The target is a bacterial ferredoxin: MAFVVTDNCIKCKYTDCVEVCPVDCFHEGPNFLAIDPDECIDCTLCEPECPAKAIYPEDDVPAGQEAFVALNAELAKGWPVLTERKDAPADAAEWDGKPGKLPLLQR

The starting binder is an 84-residue minibinder: GPSKRERRRLKRKLARKLAKLKRILVAEVKQPVAIRMQIRLVMANGGDEAAMRKLRRMVRKARIIRRIHRETVREIAELKRLLQ

Folding the sequences together gives this model.
Amino acid sequence: MAFVVTDNCIKCKYTDCVEVCPVDCFHEGPNFLAIDPDECIDCTLCEPECPAKAIYPEDDVPAGQEAFVALNAELAKGWPVLTERKDAPADAAEWDGKPGKLPLLQR
Amino acid sequence: GPSKRERRRLKRKLARKLAKLKRILVAEVKQPVAIRMQIRLVMANGGDEAAMRKLRRMVRKARIIRRIHRETVREIAELKRLLQ
Repeated sequence: MAFVVTDNCIKCKYTDCVEVCPVDCFHEGPNFLAIDPDECIDCTLCEPECPAKAIYPEDDVPAGQEAFVALNAELAKGWPVLTERKDAPADAAEWDGKPGKLPLLQR
Repeated sequence: GPSKRERRRLKRKLARKLAKLKRILVAEVKQPVAIRMQIRLVMANGGDEAAMRKLRRMVRKARIIRRIHRETVREIAELKRLLQ
């Protein structure tokens, strides 16, 4: 079972999770992070570190967000790995908690 | 012993832990190589602070993986005992 980055990460991208991932399975997009499910070891360390509370076990994603399971797998293959946290976008707090951000996802 | 339903649940859980262990073992092959290469970079750059921070992160993450490895092995052993 892997962990999955979900909707609230979009336009927030706090990256706190990256610092604690022992296998560096987070891949960085322009406004989102994706977990590679083939690399994730199900260690649970990243979930409490996300200020946006956007990270869930794949079998416990919020209702209506099941598409993020496949989306993480797809995006992680094309995006470079991120191994160190970085500053969030200046407007991250304005977007944190807004629903339905999938149309804003930048590939 | 456990019921047929419980045995199926335990077998699924065991299969997931074995898959997790396989991924852990792959990481443990790669991390020492990456750490050795990063040490060489630090030495070549005269102890550059950014390179040192990266090295410290890599070592910390390797320690975390070894802890998770031990925990996973214990969990697998317990699941096998319950299935006997």

The site lies mostly in the target's loops, around Val18 to Asp24, Pro37 to Leu45, and Thr83 and Glu84. The binder meets it with two helices. Every structure and binding effect here is computed, not measured. Each step makes substitutions in the working design, the best binder so far, and is compared with it.

## Step 1: position 61

Binder Lys61, on helix 2, hydrogen-bonds to the backbone of target Val18, Cys21 and Thr83, touches Pro22 and forms a salt bridge with Asp24. Should Lys61Glu bind worse in the prediction?

Yes, far worse, and no reliable pose emerges. Glutamate cannot donate those hydrogen bonds and probably repels the target's Asp24.

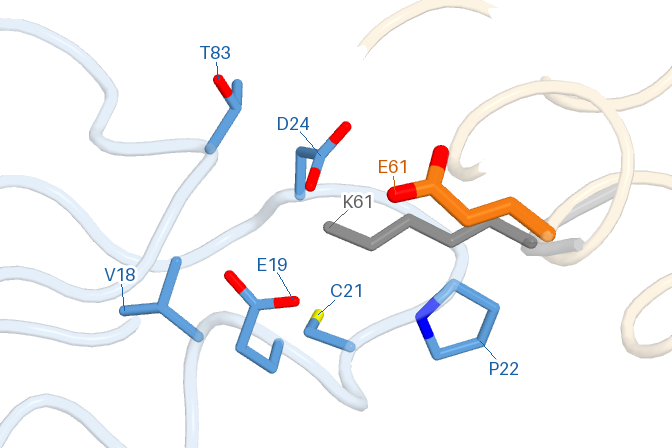
Lys61Glu overlaid on the earlier pose near target Val18, Cys21, Asp24 and Thr83, with the old side chain gray, the new orange and the target blue. In every panel, a dashed line is a polar contact in that particular model; the text follows the consensus of the predictions, so the two can differ.

## Step 2: position 27

Ala27, on helix 1, only grazes target Val23. What does Ala27Val do to predicted binding?

Nothing notable. Valine rests against Val23, but other binder contacts with Val23 and Ile41 disappear, perhaps cancelling the gain. Alanine stays.

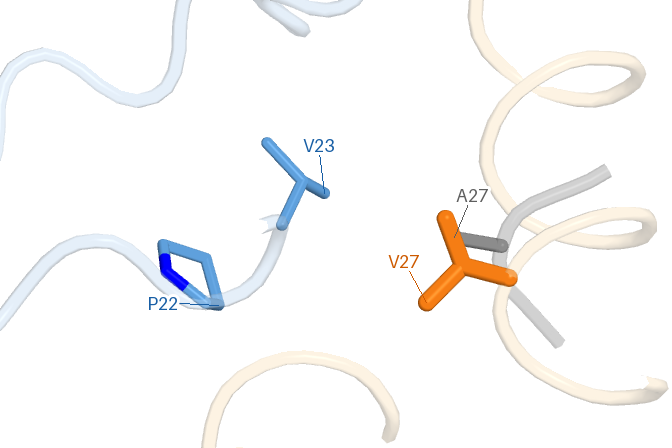
Ala27Val beside target Pro22 and Val23.

## Step 3: position 57

Arg57, on helix 2, forms a salt bridge with target Glu84. Would you expect Arg57Met to help engagement?

No, predicted engagement seems unaffected. Methionine makes little contact, and binder Arg60 loses its bridge to target Glu19. However, binder Lys54 takes over Glu84, which may compensate. Arginine stays.

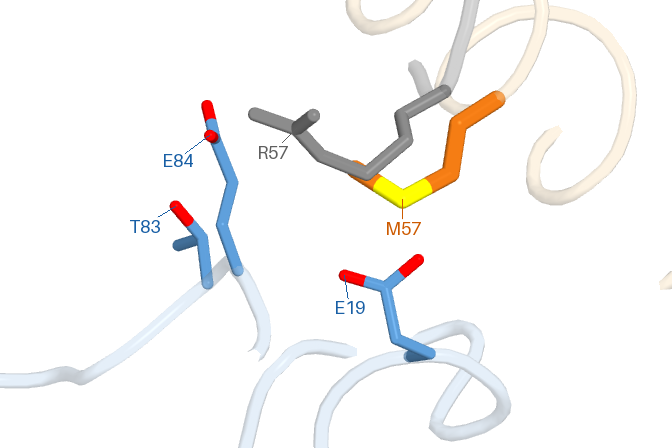
Arg57Met near target Glu19, Thr83 and Glu84.

## Step 4: position 23

Arg23, on helix 1, hydrogen-bonds to the backbone of target Cys40. How does modelled binding shift, if at all, with Arg23Lys?

It shifts upward, and Lys23 joins the working design. Lysine bonds to the backbone of both Pro37 and Cys40 and lies against Ile41. Its compact charged tip may suit this loop, although binder Lys20 loses a hydrogen bond to target Asp42.

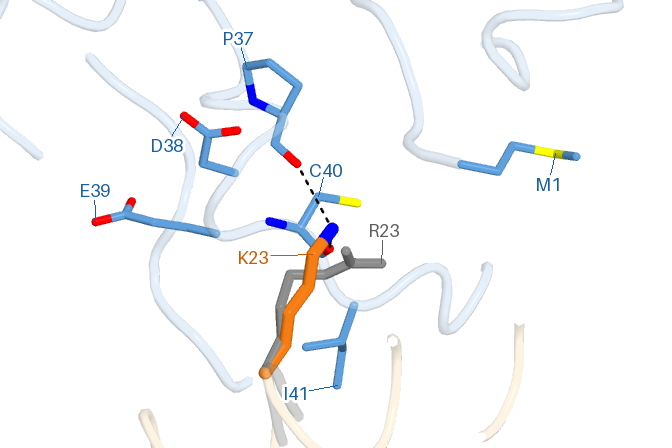
Arg23Lys near target Pro37, Cys40 and Ile41.

## Step 5: positions 23, 31 and 68

Lys23 holds the target's Pro37 to Ile41 loop, Gln31 bonds to target Pro22's backbone, and Ile68 touches target Ile41. Does Lys23Asn + Gln31Met + Ile68Trp leave the target more firmly bound in the model?

No, far less firmly, and the binder docks differently. Asn23 bonds to target Thr44, Met31 meets Pro22, and Trp68 meets Val20. Lost backbone bonds or added bulk could be responsible, but no substitution is isolated.

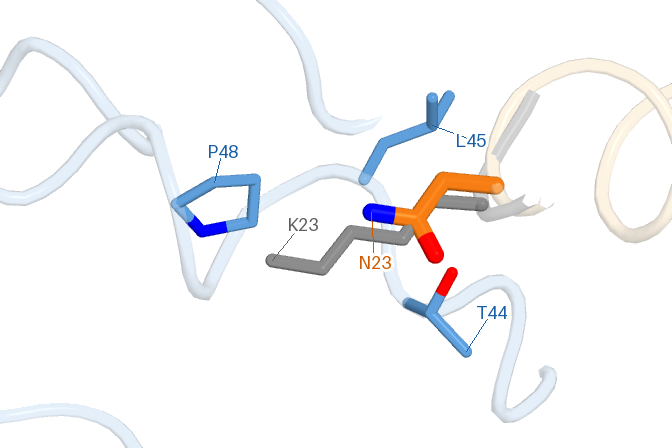
Lys23Asn near target Thr44, Leu45 and Pro48, with the old binder overlaid on the new pose.

## Step 6: position 61

Lys61 retains its backbone bonds and its bridge to target Asp24. Is Lys61Phe likely to make the binder stickier?

No, it is predicted to be far less sticky, with no dependable pose. An aromatic ring offers neither charge nor hydrogen-bond donors, and may be too bulky here.

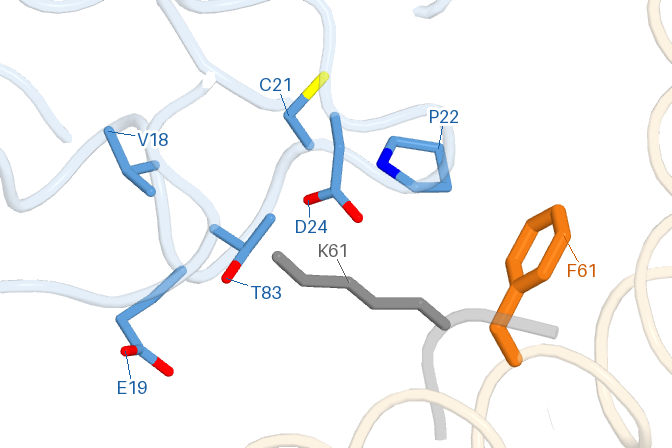
Lys61Phe overlaid on the earlier pose near target Val18, Cys21, Asp24 and Thr83.

## Step 7: positions 20, 27 and 64

Lys20 brushes target Ile41 and Asp42, Ala27 grazes Val23, and Ile64 rests on Pro22. Should Lys20His + Ala27Asp + Ile64Ser bind worse in the prediction?

Yes, far worse. His20 bonds to Ile41's backbone, but Asp27 and Ser64 make scant contact. The pose shifts, and binder Lys23 and Gln31 lose their backbone bonds. Those losses may explain the drop, though the three substitutions cannot be separated.

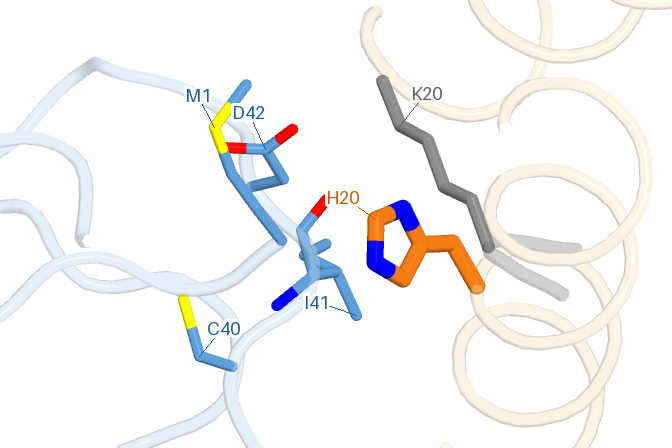
Lys20His near target Cys40, Ile41 and Asp42.

## Step 8: position 16

Arg16, on helix 1, just reaches target Met1. What does Arg16Gln do to computed binding?

Binding holds steady. Glutamine makes no lasting contact, but there was probably little to lose. Arginine stays.

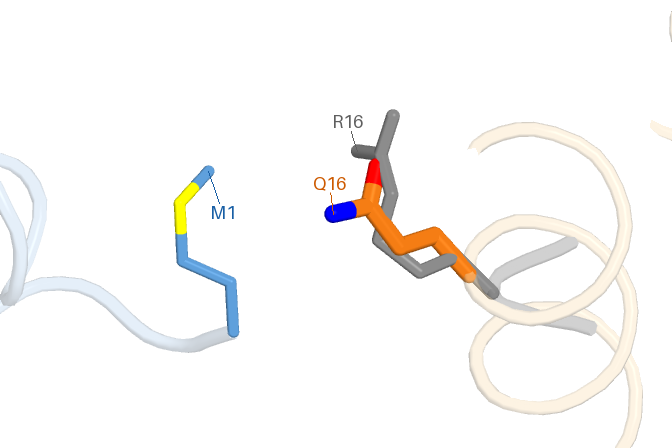
Arg16Gln near target Met1.

## Step 9: position 64

Ile64, on helix 2, sits against target Pro22. Would you expect Ile64Tyr to help engagement?

No, it is predicted to hinder it. Tyrosine reaches target Val20 and Leu45 instead, and binder Ile65 loses target Val23. The larger ring seems a poorer fit for the proline's surface.

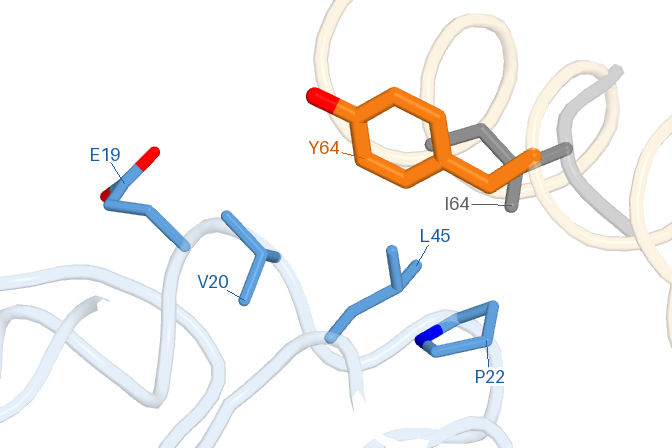
Ile64Tyr among target Val20, Pro22 and Leu45.

## Step 10: position 24

Ile24, on helix 1, leans on target Ile41. How does modelled binding shift with Ile24Val?

It does not shift appreciably. Valine scarcely reaches Ile41, suggesting that a smaller nonpolar group is enough. Isoleucine stays.

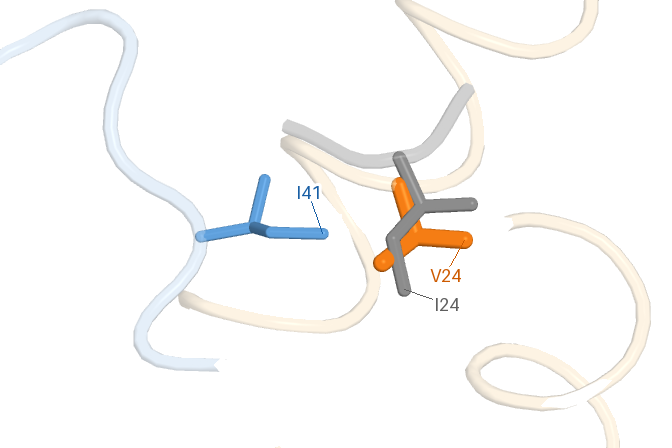
Ile24Val beside target Ile41.

## Step 11: position 24

With Ile24 still against target Ile41, does Ile24Lys leave the target more firmly bound in the model?

No, far less firmly, and the model settles on no convincing pose. Since valine is tolerated, the likely problem is a long, charged side chain in a nonpolar patch.

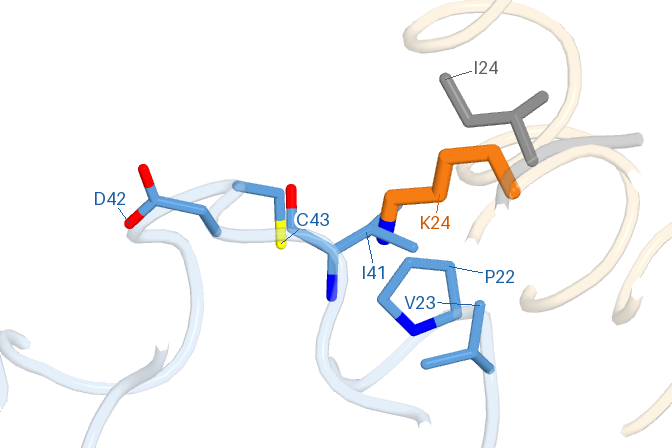
Ile24Lys overlaid on the earlier pose near target Val23, Ile41 and Cys43.

## Step 12: positions 23, 30 and 60

Lys23 bonds to target Pro37 and Cys40, Lys30 has no stable contact, and Arg60 pairs with target Glu19. Is Lys23Ala + Lys30Ile + Arg60Leu likely to make the binder stickier?

No, predicted binding falls sharply and the pose is uncertain. Removing both sets of polar contacts is a plausible cause, but their shares are unknown.

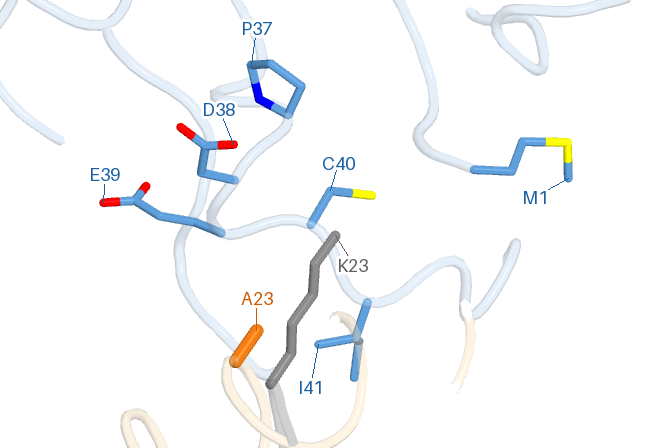
Lys23Ala near target Pro37, Cys40 and Ile41.

## Step 13: position 23

Besides its two backbone bonds, Lys23 touches target Ile41. Should Lys23Ile bind worse in the prediction?

Yes, worse. Isoleucine lies against target Glu39 and Ile41 but cannot bond to the backbone. Packing alone apparently does not replace those bonds.

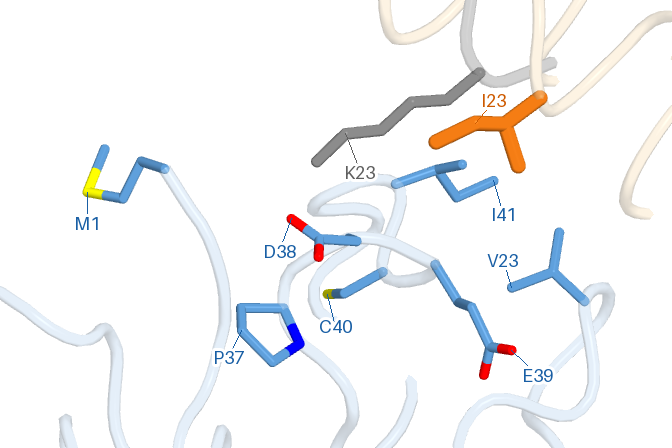
Lys23Ile near target Pro37, Glu39, Cys40 and Ile41.

## Step 14: position 61

Lys61 runs along target Glu19, Cys21 and Pro22 while making its backbone bonds and salt bridge. What does Lys61Met do to computed binding?

It weakens it greatly, leaving no trustworthy pose. Methionine roughly matches lysine's shape, so all three replacements point to a need for the charged amino group.

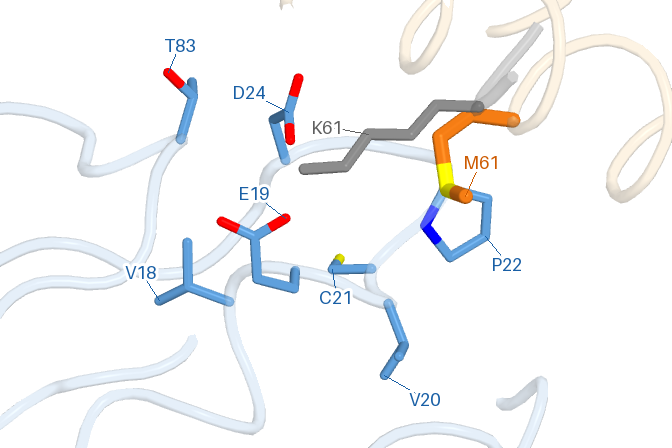
Lys61Met near target Val18, Cys21, Asp24 and Thr83.

## Step 15: positions 65, 68 and 78

On helix 2, Ile65 touches target Pro22 and Val23, Ile68 touches Ile41, and Glu78 has no regular partner. Would you expect Ile65Leu + Ile68Val + Glu78Arg to help engagement?

Yes, it is predicted to help, and all three are carried forward. Leu65 keeps Pro22, Val68 meets Cys43, and Arg78 remains out of contact. Binder Lys20 regains its bond to target Asp42. Better nonpolar fit or added positive charge facing an acidic target could contribute, but neither is tested alone.

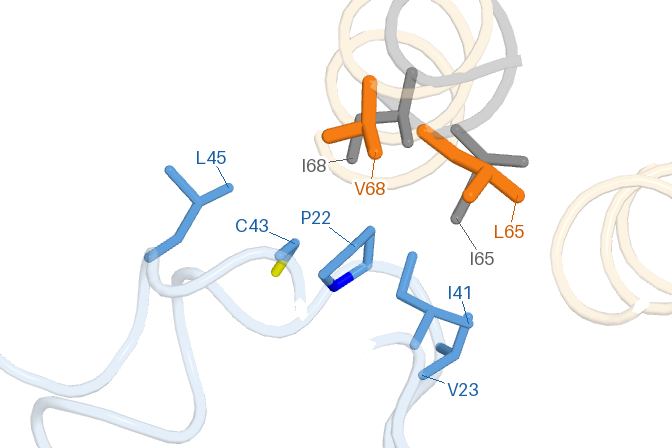
Ile65Leu + Ile68Val near target Pro22, Val23, Ile41 and Cys43.

## Step 16: position 16

Arg16 now has no persistent target contact. How does modelled binding shift with Arg16His?

It hardly moves. Histidine settles against target Met1, a peripheral contact that seems to add little. Arginine stays.

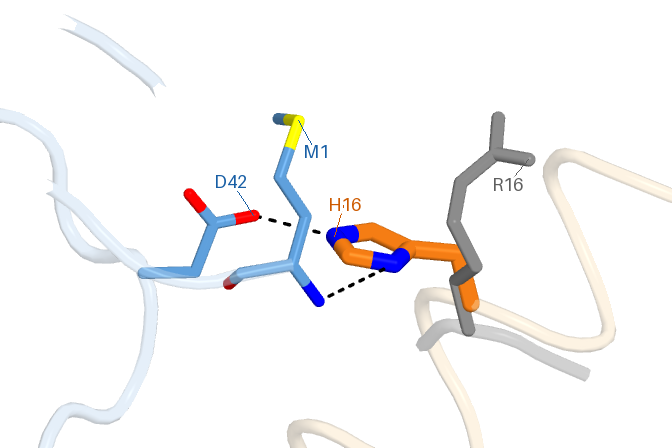
Arg16His near target Met1 and Asp42.

## Step 17: position 20

Lys20, on helix 1, hydrogen-bonds to the backbone of target Asp42. Does Lys20Met leave the target more firmly bound in the model?

Yes, more firmly, and Met20 enters the working design. It lies across Asp42 and Cys43, while binder Arg16 gains target Met1 and binder Arg57 bonds to target Thr83. Close packing may be worth more here than a hydrogen bond that comes and goes.

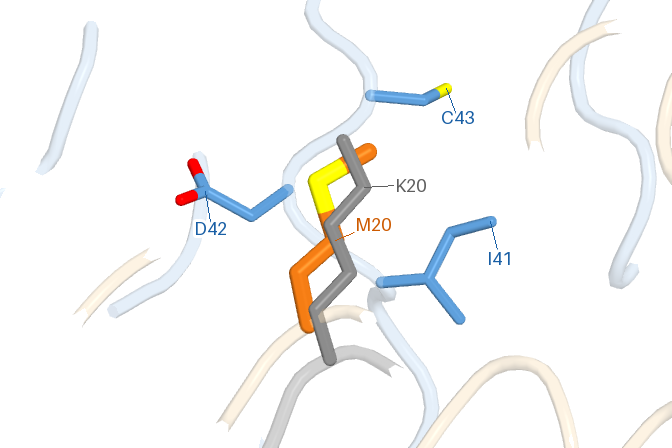
Lys20Met beside target Ile41, Asp42 and Cys43.

## Step 18: positions 23, 40 and 67

Lys23 grips target Pro37, Cys40 and Ile41, while binder Arg40 and Arg67 have no steady partners. Is Lys23Arg + Arg40Glu + Arg67Ala likely to make the binder stickier?

No, predicted binding is essentially unchanged, so the working design stands. Binder Glu40 and Ala67 stay clear of the target. Arg23 now matches lysine's contacts, including the Pro37 bond it originally lacked, suggesting that those bonds matter more than which basic residue supplies them.

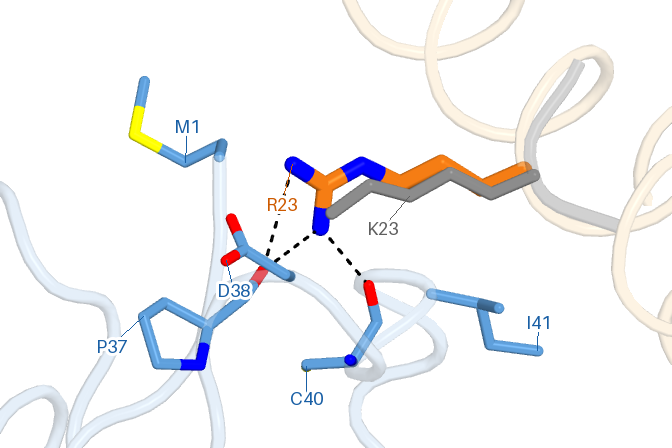
Lys23Arg near target Pro37, Cys40 and Ile41.

## Step 19: position 65

Leu65 rests against target Pro22. Should Leu65Glu bind worse in the prediction?

Yes, far worse. Glutamate still touches Pro22, and binder Arg57 loses its bond to target Thr83. The contacts hardly explain so large a drop, but burying a negative charge against a nonpolar ring is probably costly.

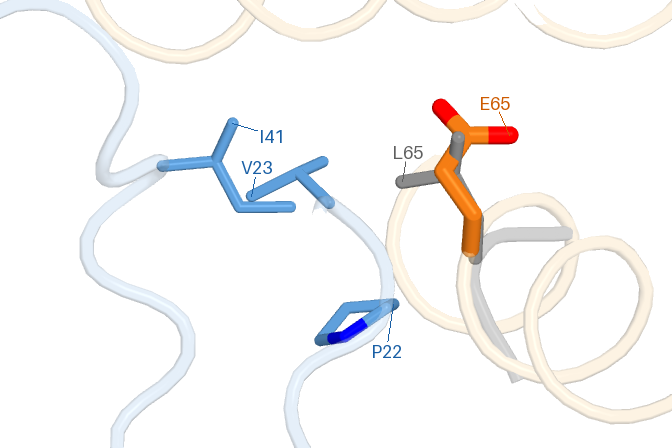
Leu65Glu near target Pro22, Val23 and Ile41.

## The resulting design

The best design overall comes from step 17: GPSKRERRRLKRKLARKLAMLKKILVAEVKQPVAIRMQIRLVMANGGDEAAMRKLRRMVRKARILRRVHRETVREIARLKRLLQ

It carries Lys20Met + Arg23Lys + Ile65Leu + Ile68Val + Glu78Arg, has a confidently modelled interface, and is predicted to bind far better than the starting binder.

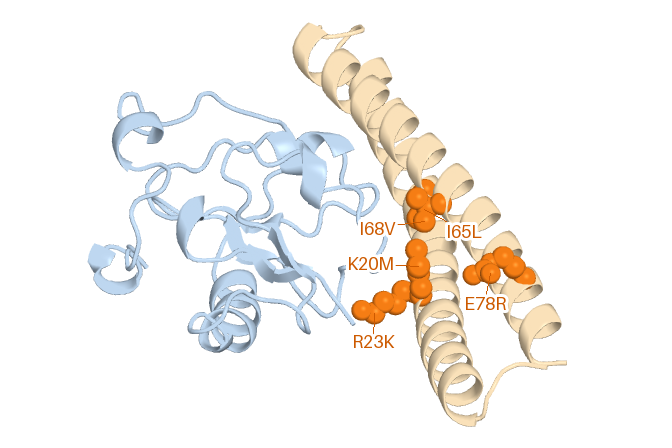
The final complex, with the target pale blue, the binder pale orange and side chains that differ from the start as orange spheres.

## What this target wants

The predictions favor two positively charged anchors on the binder. Position 61 needs lysine, among the residues tried, to reach the target's Asp24 and the backbone of Val18 and Thr83. Position 23 wants lysine, or possibly arginine, bonded to the backbone of target Pro37 and Cys40.

Around these, they favor moderately sized nonpolar side chains: Met20 over target Asp42 and Cys43, isoleucine or valine at 24 by Ile41, Ile64 and Leu65 on Pro22, and Val68 on Cys43. Binder Gln31 and Arg60 add polar contacts with target Pro22 and Glu19, though neither is tested alone. Positions 16 and 57 tolerate the single changes tried, and 27 accepts valine.

The predictions argue against removing either anchor's charged tip, placing lysine at 24 or glutamate at 65, and crowding position 64 with tyrosine.